Minibinder design against a MaoC family dehydratase from Haloarculaceae

The target is a MaoC family dehydratase from Haloarculaceae; the sequence used may be one domain of it.

Target sequence: MESTGLDDNRINVGDRVTFSKTVSERDVKRFATASGDTNRLHLDEEYASQTRFGRRIVHGTLVCGLISAALARLPGVTIYLSQDLSFLKPAEVDDRLTAVCEVATDLGRNKYQLTTDVLDEDGDRLIEGQAAVLIDETPESGRVMVETLADS

Starting binder sequence: GVHIPAEFDDDGARLSWSIDEEVLDRVDDEKLARLQAVGMNFMMRSSNPAWLYAALVYRGRVTEEIREEFEDEVRDPEEEANRRAREILNS

Backbone model:
């Protein structure tokens, strides 16, 4: 699966942005430290094996962060207006995951609805989702934000 | 308004929040930012229980008792998020 970016400042239905990452043990440890979520279920395989989960599970919030990374490839400042996420398959340490976000609907006034899926290398969906976003122009090079958002 | 549900079933867990278009049309930037923060905070607080529940479903280990346990875990964040959203809209 190839990462695709947009070639200009316009966003069109069908456009896709992606972000791929192998979620290493180091990444999980760094996320735990940064977020404060140091639950041993995510960090300690022996401990996790004794839980009802049977093994370590990558933080769900880390995996959700991949969606945000993909959306950040859209031009402008991305502001969530909604999220709808179905969690279907856990991520394990060292999985290579890809967030794929595709523009499904132009809602007008710089608002868009996207699908926001996370897949593994086998094509299985770990997360199936949708988001609505508002796209503001970037600072310093942009126009008055209110005028830009109101443009038809 | 603002709709913030959590659902747990035999296929996994679903978390959602949205700001209705009617609300978007009548709130200023400050209220919009506060509502967005409520939705994101709900997701941050609820994603771990939802994700762990889905792992048990995927591995064939979910029971009705387990589902109820995880529904209970998310109930307070869900109620708090909806309460906070109403407060912002009424301010």
């Amino acid at each position: 699966m190839e990462s695709t970016g947009l070639d200009d400042n316009r966003i069109n239905v069908g456009d896709r942005v992606t972000f791929s990452k192998t979620v290493s043990e180091r990444d999980v440890k760094r996320f735990a430290t940064a977020s404060g979520d140091t639950n041993r279920l995510h960090l300690d395989e022996e401990y996790a094996s004794q839980t009802r989960f049977g093994r370590r599970i990558v933080h769900g919030t880390l995996v959700c962060g991949l969606i945000s990374a993909a959306l950040a490839r859209l031009p402008g400042v991305t502001i969530y207006l909604s999220q709808d996420l179905s969690f279907l398959k856990p991520a394990e340490v060292d999985d290579r995951l890809t967030a794929v976000c595709e523009v499904a609907t132009d809602l007008g006034r710089n608002k868009y609805q996207l699908t926001t899926d996370v897949l593994d290398e086998d094509g299985d969906r770990l997360i199936e989702g949708q988001a609505a976003v508002l796209i503001d122009e970037t600072p310093e090079s942009g126009r008055v934000m209110v005028e830009t958002l109101a443009d038809s | 308004g603002v709709h913030i549900p959590a659902e747990f079933d035999d296929d996994g867990a679903r978390l959602s929040w949205s700001i209705d278009e009617e609300v978007l049309d009548r709130v200023d930037d400050e209220k919009l930012a506060r509502l967005q923060a409520v939705g994101m905070n709900f997701m941050m607080r609820s994603s771990n229980p939802a994700w762990l529940y889905a792992a048990l479903v995927y591995r064939g280990r979910v029971t009705e008792e387990i589902r109820e346990e995880f529904e209970d875990e998310v109930r307070d964040p869900e109620e708090e998020a909806n309460r906070r959203a109403r407060e912002i809209l009424n301010s």

Every structure and every outcome described here was computed by a structure prediction model, and none was measured in an assay.

The first mutant, Arg14Ile + Glu69Trp, changed two charged binder residues. Arg14, on strand 2, formed a salt bridge with the target's Asp84, and Glu69, on helix 3, formed one with the target's Arg52. The mutant was predicted to bind much more weakly than the starting design, which remained the current lead. The model could not settle on a pose, so no new contacts can be read. Neither replacement can carry the lost charge, a likely reason, though the two effects are not separated.

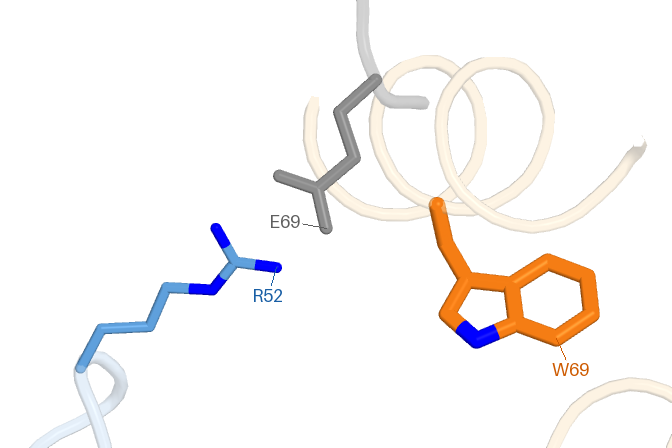
Close-up of Glu69Trp laid onto the earlier design's pose, with the old side chain in gray, the new one in orange and the target's Arg52 in blue. Here and below, any dashes link polar atoms that lie close in one sampled model; the text follows the consensus of the predictions, so the two can differ.

Next came Leu52Tyr + Arg59Asn, both on helix 2. Leu52 packed against the target's Leu41, Phe53 and Ile57. Arg59 hydrogen-bonded to the backbone of Phe53 and formed a salt bridge with Glu92, but also lay near the like-charged Arg55. Predicted binding was about the same, and the lead did not change. Tyr52 kept the old packing and added His42, including a hydrogen bond, while Asn59 kept only a slight touch on Phe53. Gains at one position may have offset losses at the other.

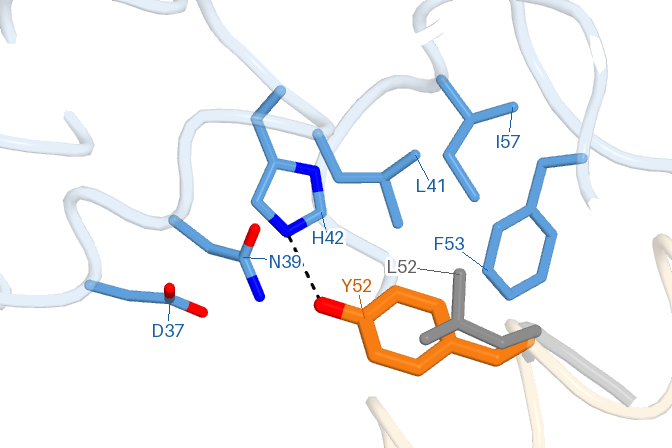
Close-up of Leu52Tyr with the target's Leu41, His42, Phe53 and Ile57 among the residues drawn.

Met40Gln + Ser47Ile also fell on helix 2. Met40 packed on the target's Tyr80, whereas Ser47 made only light contact with Thr61, Cys64 and Phe87. This mutant was predicted to bind more tightly, and both substitutions were carried forward in a new lead. Ile47 now packed on Gly60, Thr61, Cys64 and Phe87, while Gln40 had only faint contact with Tyr80 and Gln83. The larger nonpolar side chain at 47 is the likelier source of the gain, but the pair was not split.

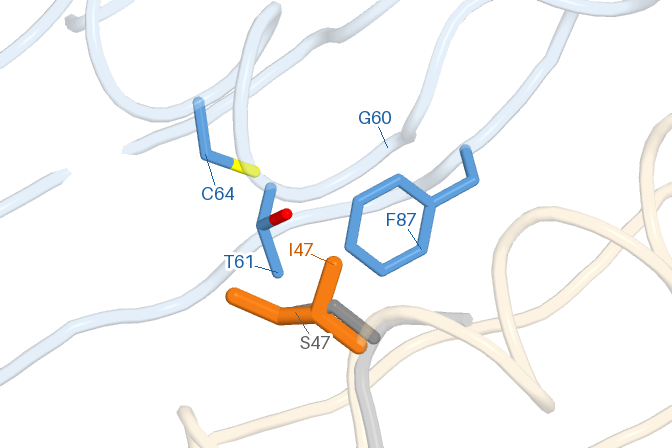
Close-up of Ser47Ile with the target's Gly60, Thr61, Cys64 and Phe87.

Ser16Arg + Gln36Asn paired strand 2 with helix 2. Ser16 packed on the target's Asp84, and Gln36 lightly touched Ile79 and Tyr80. Predicted binding was essentially unchanged, so the current lead stayed. Arg16 still packed on Asp84, without a modelled salt bridge despite the opposite charges, and Asn36 gained a hydrogen bond to the backbone of Tyr80. These edge contacts seem to have added little.

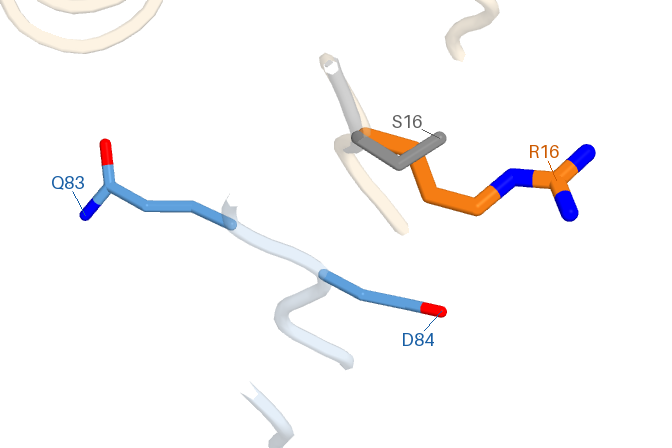
Close-up of Ser16Arg with the target's Gln83 and Asp84.

In Ser46Gly + Tyr58Leu, both on helix 2, Ser46 had no steady target contact, while Tyr58 packed on the target's Lys89 and Pro90. The mutant was predicted to bind far more weakly and was dropped. With no reliable pose, its contacts are unknown. Leucine lacks tyrosine's aromatic ring, and glycine can loosen a helix; either could have contributed.

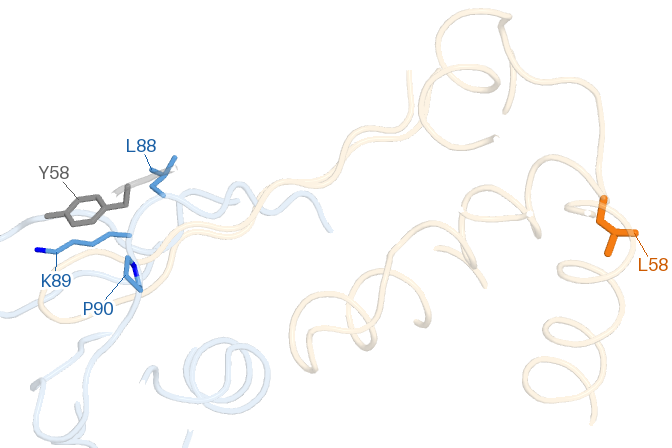
Close-up of Tyr58Leu laid onto the earlier design's pose, with the target's Leu88, Lys89 and Pro90.

Leu15Asn + Leu52Glu made two nonpolar positions polar. On strand 2, Leu15 paired backbone to backbone with the target's Leu85 and packed on Phe87; on helix 2, Leu52 packed on Leu41, Phe53 and Ile57. The prediction barely moved, and the lead was kept. Asn15 retained both contacts, while Glu52 lost only Ile57. The surviving contacts may explain the tolerance.

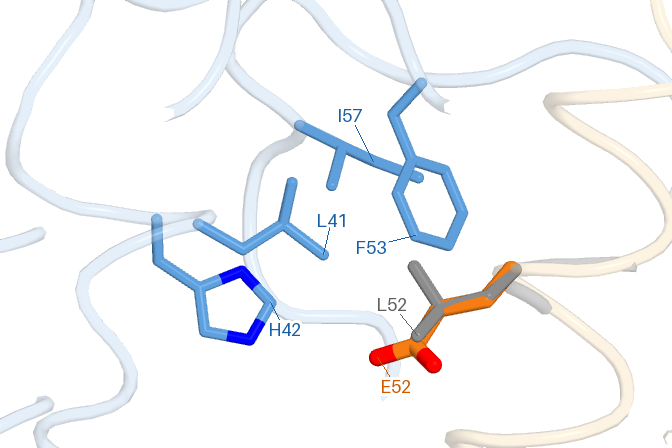
Close-up of Leu52Glu with the target's Leu41, His42, Phe53 and Ile57.

Ser16Arg returned on strand 2, this time as Ser16Arg + Trp17His. Ser16 packed on the target's Asp84. Trp17 lay across Tyr80, Leu81, Ser82 and Gln83, with both backbone and side-chain hydrogen bonds to Gln83. Predicted binding fell sharply, and the current lead stood. No dependable pose emerged. Since Ser16Arg had been tolerated alongside Gln36Asn, suspicion falls on Trp17His, whose smaller ring offers less surface for packing.

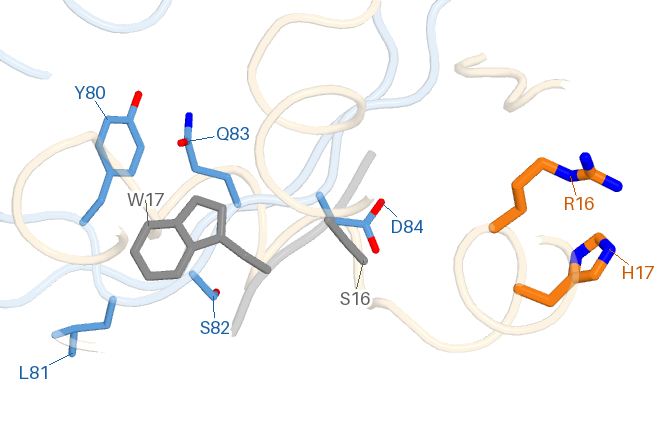
Close-up of Trp17His and Ser16Arg laid onto the earlier design's pose, with the target's Tyr80, Leu81, Ser82, Gln83 and Asp84.

Arg14Met + Met43Phe altered strand 2 and helix 2. Arg14 held its salt bridge with the target's Asp84, and Met43 packed on Gln83 and Leu85. This mutant, too, was predicted to bind much more weakly, leaving the lead in place. The model gave no trustworthy placement. Methionine cannot replace arginine's charge, but the bulkier Phe43 might equally be at fault.

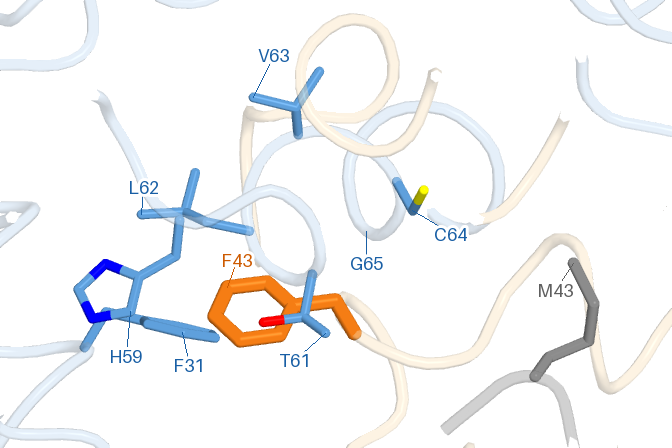
Close-up of Met43Phe laid onto the earlier design's pose, with the target's His59, Thr61, Val63 and Cys64 among the residues drawn.

Ile47Tyr + Ala55Val enlarged two helix 2 side chains. Ile47 packed on the target's Gly60, Thr61, Cys64 and Phe87, and Ala55 on Pro90. The result was a large predicted loss of binding, and neither substitution was kept. The pose was too uncertain to read. Extra bulk at either position may have clashed with its surroundings.

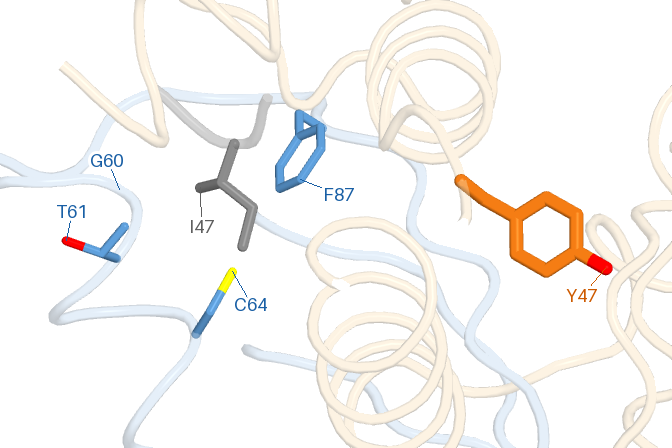
Close-up of Ile47Tyr laid onto the earlier design's pose, with the target's Gly60, Thr61, Cys64 and Phe87.

Ile47Ser + Arg61Leu restored the original serine at 47, in place of the isoleucine packed on the target's Gly60, Thr61, Cys64 and Phe87. It also replaced Arg61, a loop residue whose side chain hydrogen-bonded to the backbone of Arg52. Binding was predicted to be far weaker, and the current lead held. Again there was no firm pose. The starting design had been placed with Ser47, so Arg61Leu, which removes a polar contact, is a reasonable suspect, though not an isolated one.

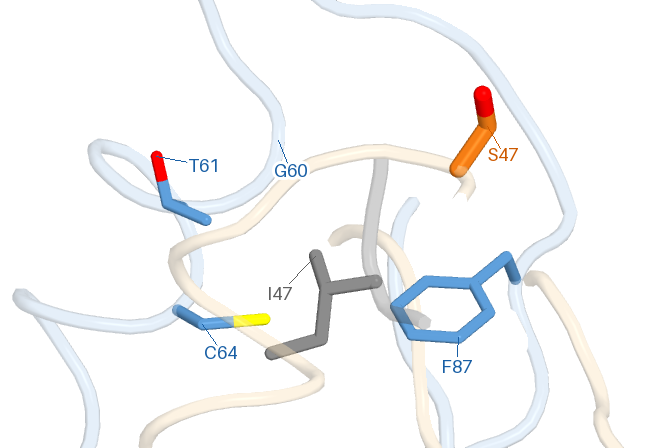
Close-up of Ile47Ser laid onto the earlier design's pose, with the target's Gly60, Thr61, Cys64 and Phe87.

Asn48Leu + Ala55Leu put two leucines on helix 2. Asn48 hydrogen-bonded to the target's Asp37, and Ala55 packed on Pro90. The mutant was predicted to bind more weakly, a plain loss rather than a collapse, and it was not adopted. Leu48 only grazed Asn39 and His42, while Leu55 packed on both Phe53 and Pro90. Leucine cannot replace the hydrogen bond at 48, which may have outweighed the added packing at 55.

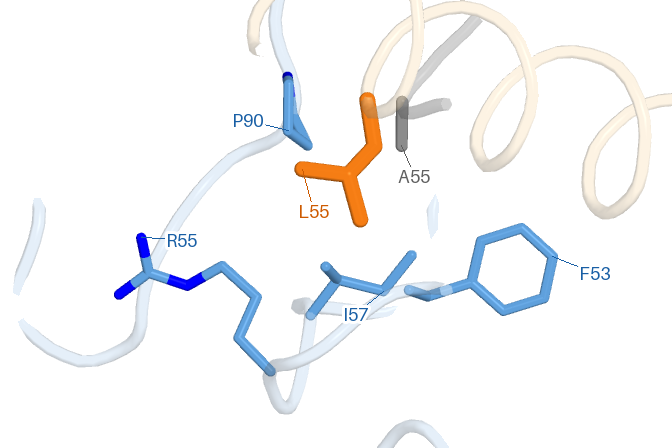
Close-up of Ala55Leu with the target's Phe53, Arg55, Ile57 and Pro90.

Asp29His + Leu32Tyr changed helix 2 where it had little to do with the target: Asp29 had no steady contact, and Leu32 only brushed Leu81. Even so, predicted binding dropped greatly, and the lead was unchanged. No pose could be trusted, and the earlier contacts do not explain the fall.

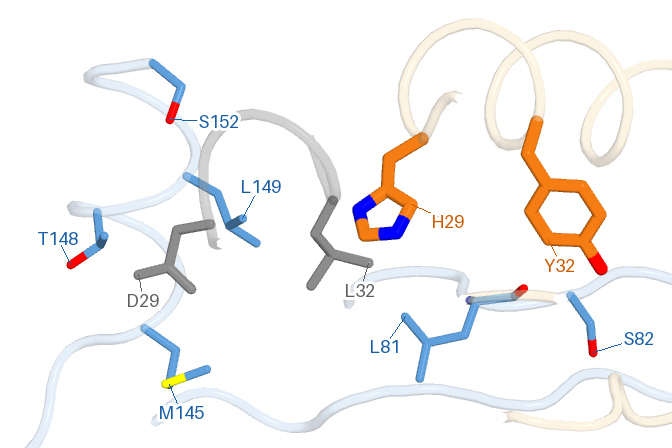
Close-up of Asp29His and Leu32Tyr laid onto the earlier design's pose, with the target's Leu81, Ser82, Met145 and Leu149 among the residues drawn.

Pro5Trp + Asn48Glu joined strand 1 to helix 2. Pro5 had no steady target contact, and Asn48 hydrogen-bonded to the target's Asp37. This mutant was predicted to bind more tightly, and both substitutions entered the new current lead. Glu48 packed on His59 and hydrogen-bonded to Thr61 and to the backbones of Gly60 and Thr61, despite lying near the like-charged Asp37. Trp5 only skimmed Asp84. The new hydrogen bonds suggest that Glu48 helped, but Trp5's share is unknown.

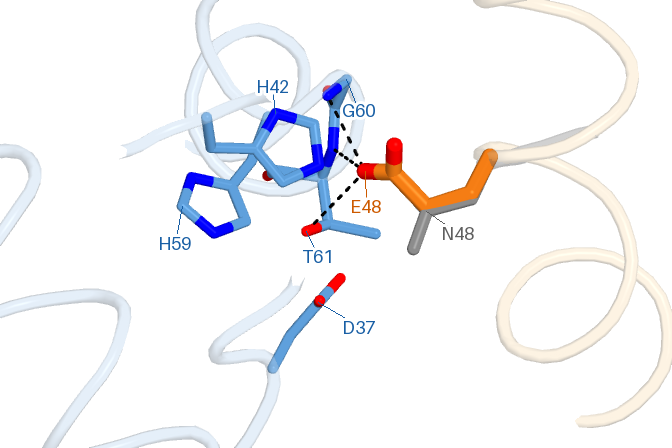
Close-up of Asn48Glu with the target's Asp37, His42, His59, Gly60 and Thr61.

Leu15Ala + Leu32Ala trimmed two leucines. Leu15, on strand 2, paired through its backbone with the target's Leu85 and packed on Phe87; Leu32, on helix 2, lightly touched Leu81. Predicted binding stayed about level, and the lead was retained. Ala15 kept the backbone pairing but lost Phe87, and Ala32 touched nothing steadily. The backbone pairing may matter more here than the side chain.

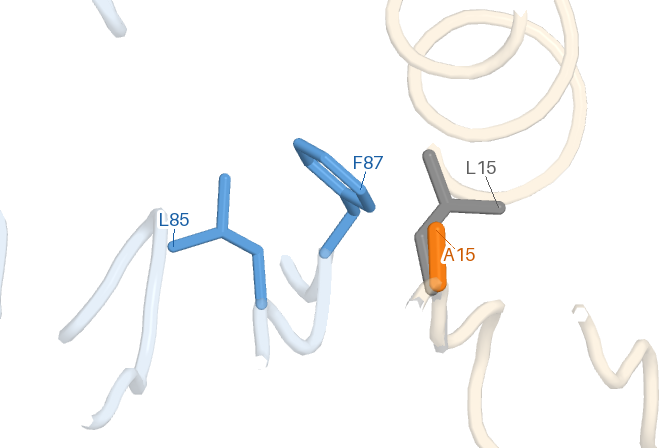
Close-up of Leu15Ala with the target's Leu85 and Phe87.

Ala54Met + Leu56Ile were both on helix 2, where Ala54 packed on the target's Phe87 and Leu56 on Arg52 and Phe53. The mutant was predicted to bind about as well as the lead, which was kept. Met54 reached further, to Leu88, Lys89 and Pro90, and Ile56 preserved its contacts, but the salt bridge from Arg59 to Glu92 disappeared. That loss may have balanced the extra packing.

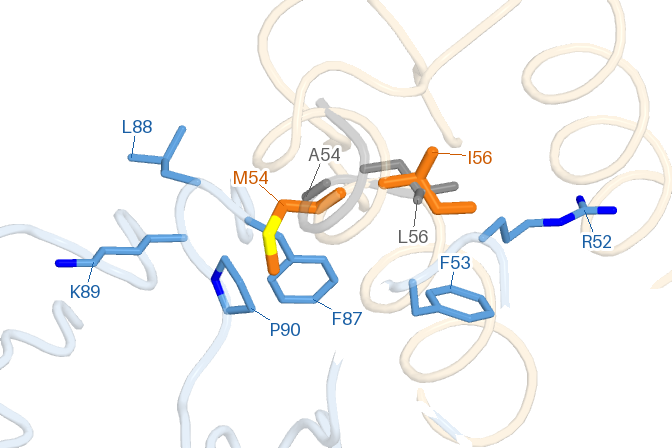
Close-up of Ala54Met and Leu56Ile with the target's Arg52, Phe53, Phe87, Leu88, Lys89 and Pro90.

Gln40Asn + Leu52Gln followed on helix 2. Gln40 barely met the target's Tyr80, while Leu52 packed on Leu41, Phe53 and Ile57. There was no real change in predicted binding, and the lead remained. Asn40 had no steady contact; Gln52 kept Leu41 and Phe53 but lost Ile57. As with Glu52, the remaining packing may have sufficed.

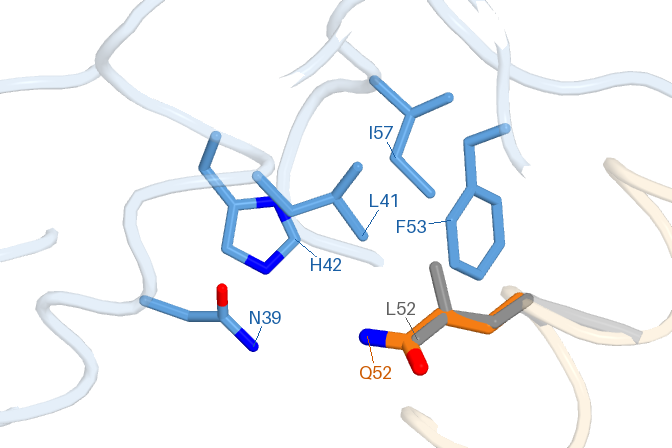
Close-up of Leu52Gln with the target's Leu41, His42, Phe53 and Ile57 among the residues drawn.

Leu32Val + Leu52Phe kept both helix 2 positions nonpolar. Leu32 lightly touched the target's Leu81, and Leu52 packed on Leu41, Phe53 and Ile57. Predicted binding was again nearly identical, so neither substitution was taken up. Val32 still brushed Leu81, while Phe52 exchanged Ile57 for His42. That even trade fits the flat result.

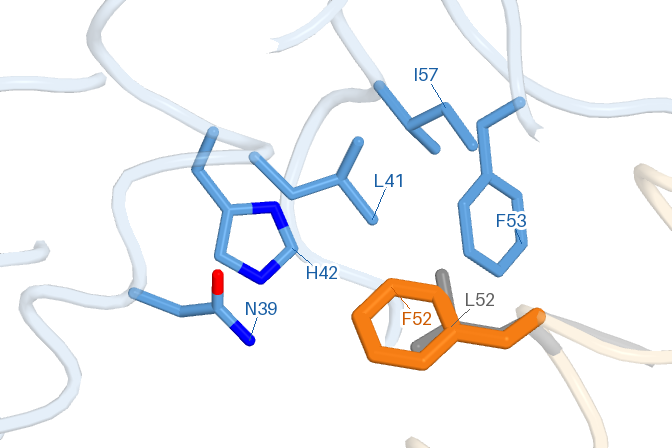
Close-up of Leu52Phe with the target's Leu41, His42, Phe53 and Ile57 among the residues drawn.

The best design overall was therefore the lead carrying Pro5Trp, Met40Gln, Ser47Ile and Asn48Glu, predicted to bind far more tightly than the starting design.

Final binder sequence: GVHIWAEFDDDGARLSWSIDEEVLDRVDDEKLARLQAVGQNFMMRSIEPAWLYAALVYRGRVTEEIREEFEDEVRDPEEEANRRAREILNS

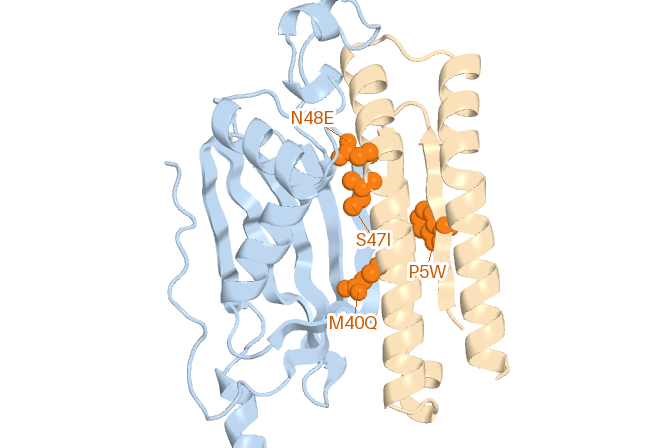
The whole final complex, with the target in pale blue, the binder in pale orange and the side chains that differ from the start as orange spheres.

For this target, the predictions favor a binder whose strand 2 pairs with the target strand running through Leu81, Gln83, Leu85 and Phe87, and whose helix 2 covers the neighboring nonpolar surface. Trp51 makes the broadest contacts there, but was never varied. Position 47 appears to want a medium-sized nonpolar side chain: isoleucine arrived with a gain, while tyrosine and serine each appeared in a failed pair. Position 48 seems to want a polar side chain that can hydrogen-bond around Gly60 and Thr61; glutamate came with a gain and leucine with a loss, both in pairs.

Keeping Arg14 opposite the target's Asp84 looks prudent, since both nonpolar replacements coincided with collapse. Trp17, Tyr58 and Arg61 also merit caution, though none was tested alone. Extra bulk at 55 brought no predicted benefit in either pair. By contrast, position 52 accepted aromatic, polar and charged side chains, and position 15 accepted asparagine and alanine, all with little predicted change. These are places for freedom rather than likely sources of improvement.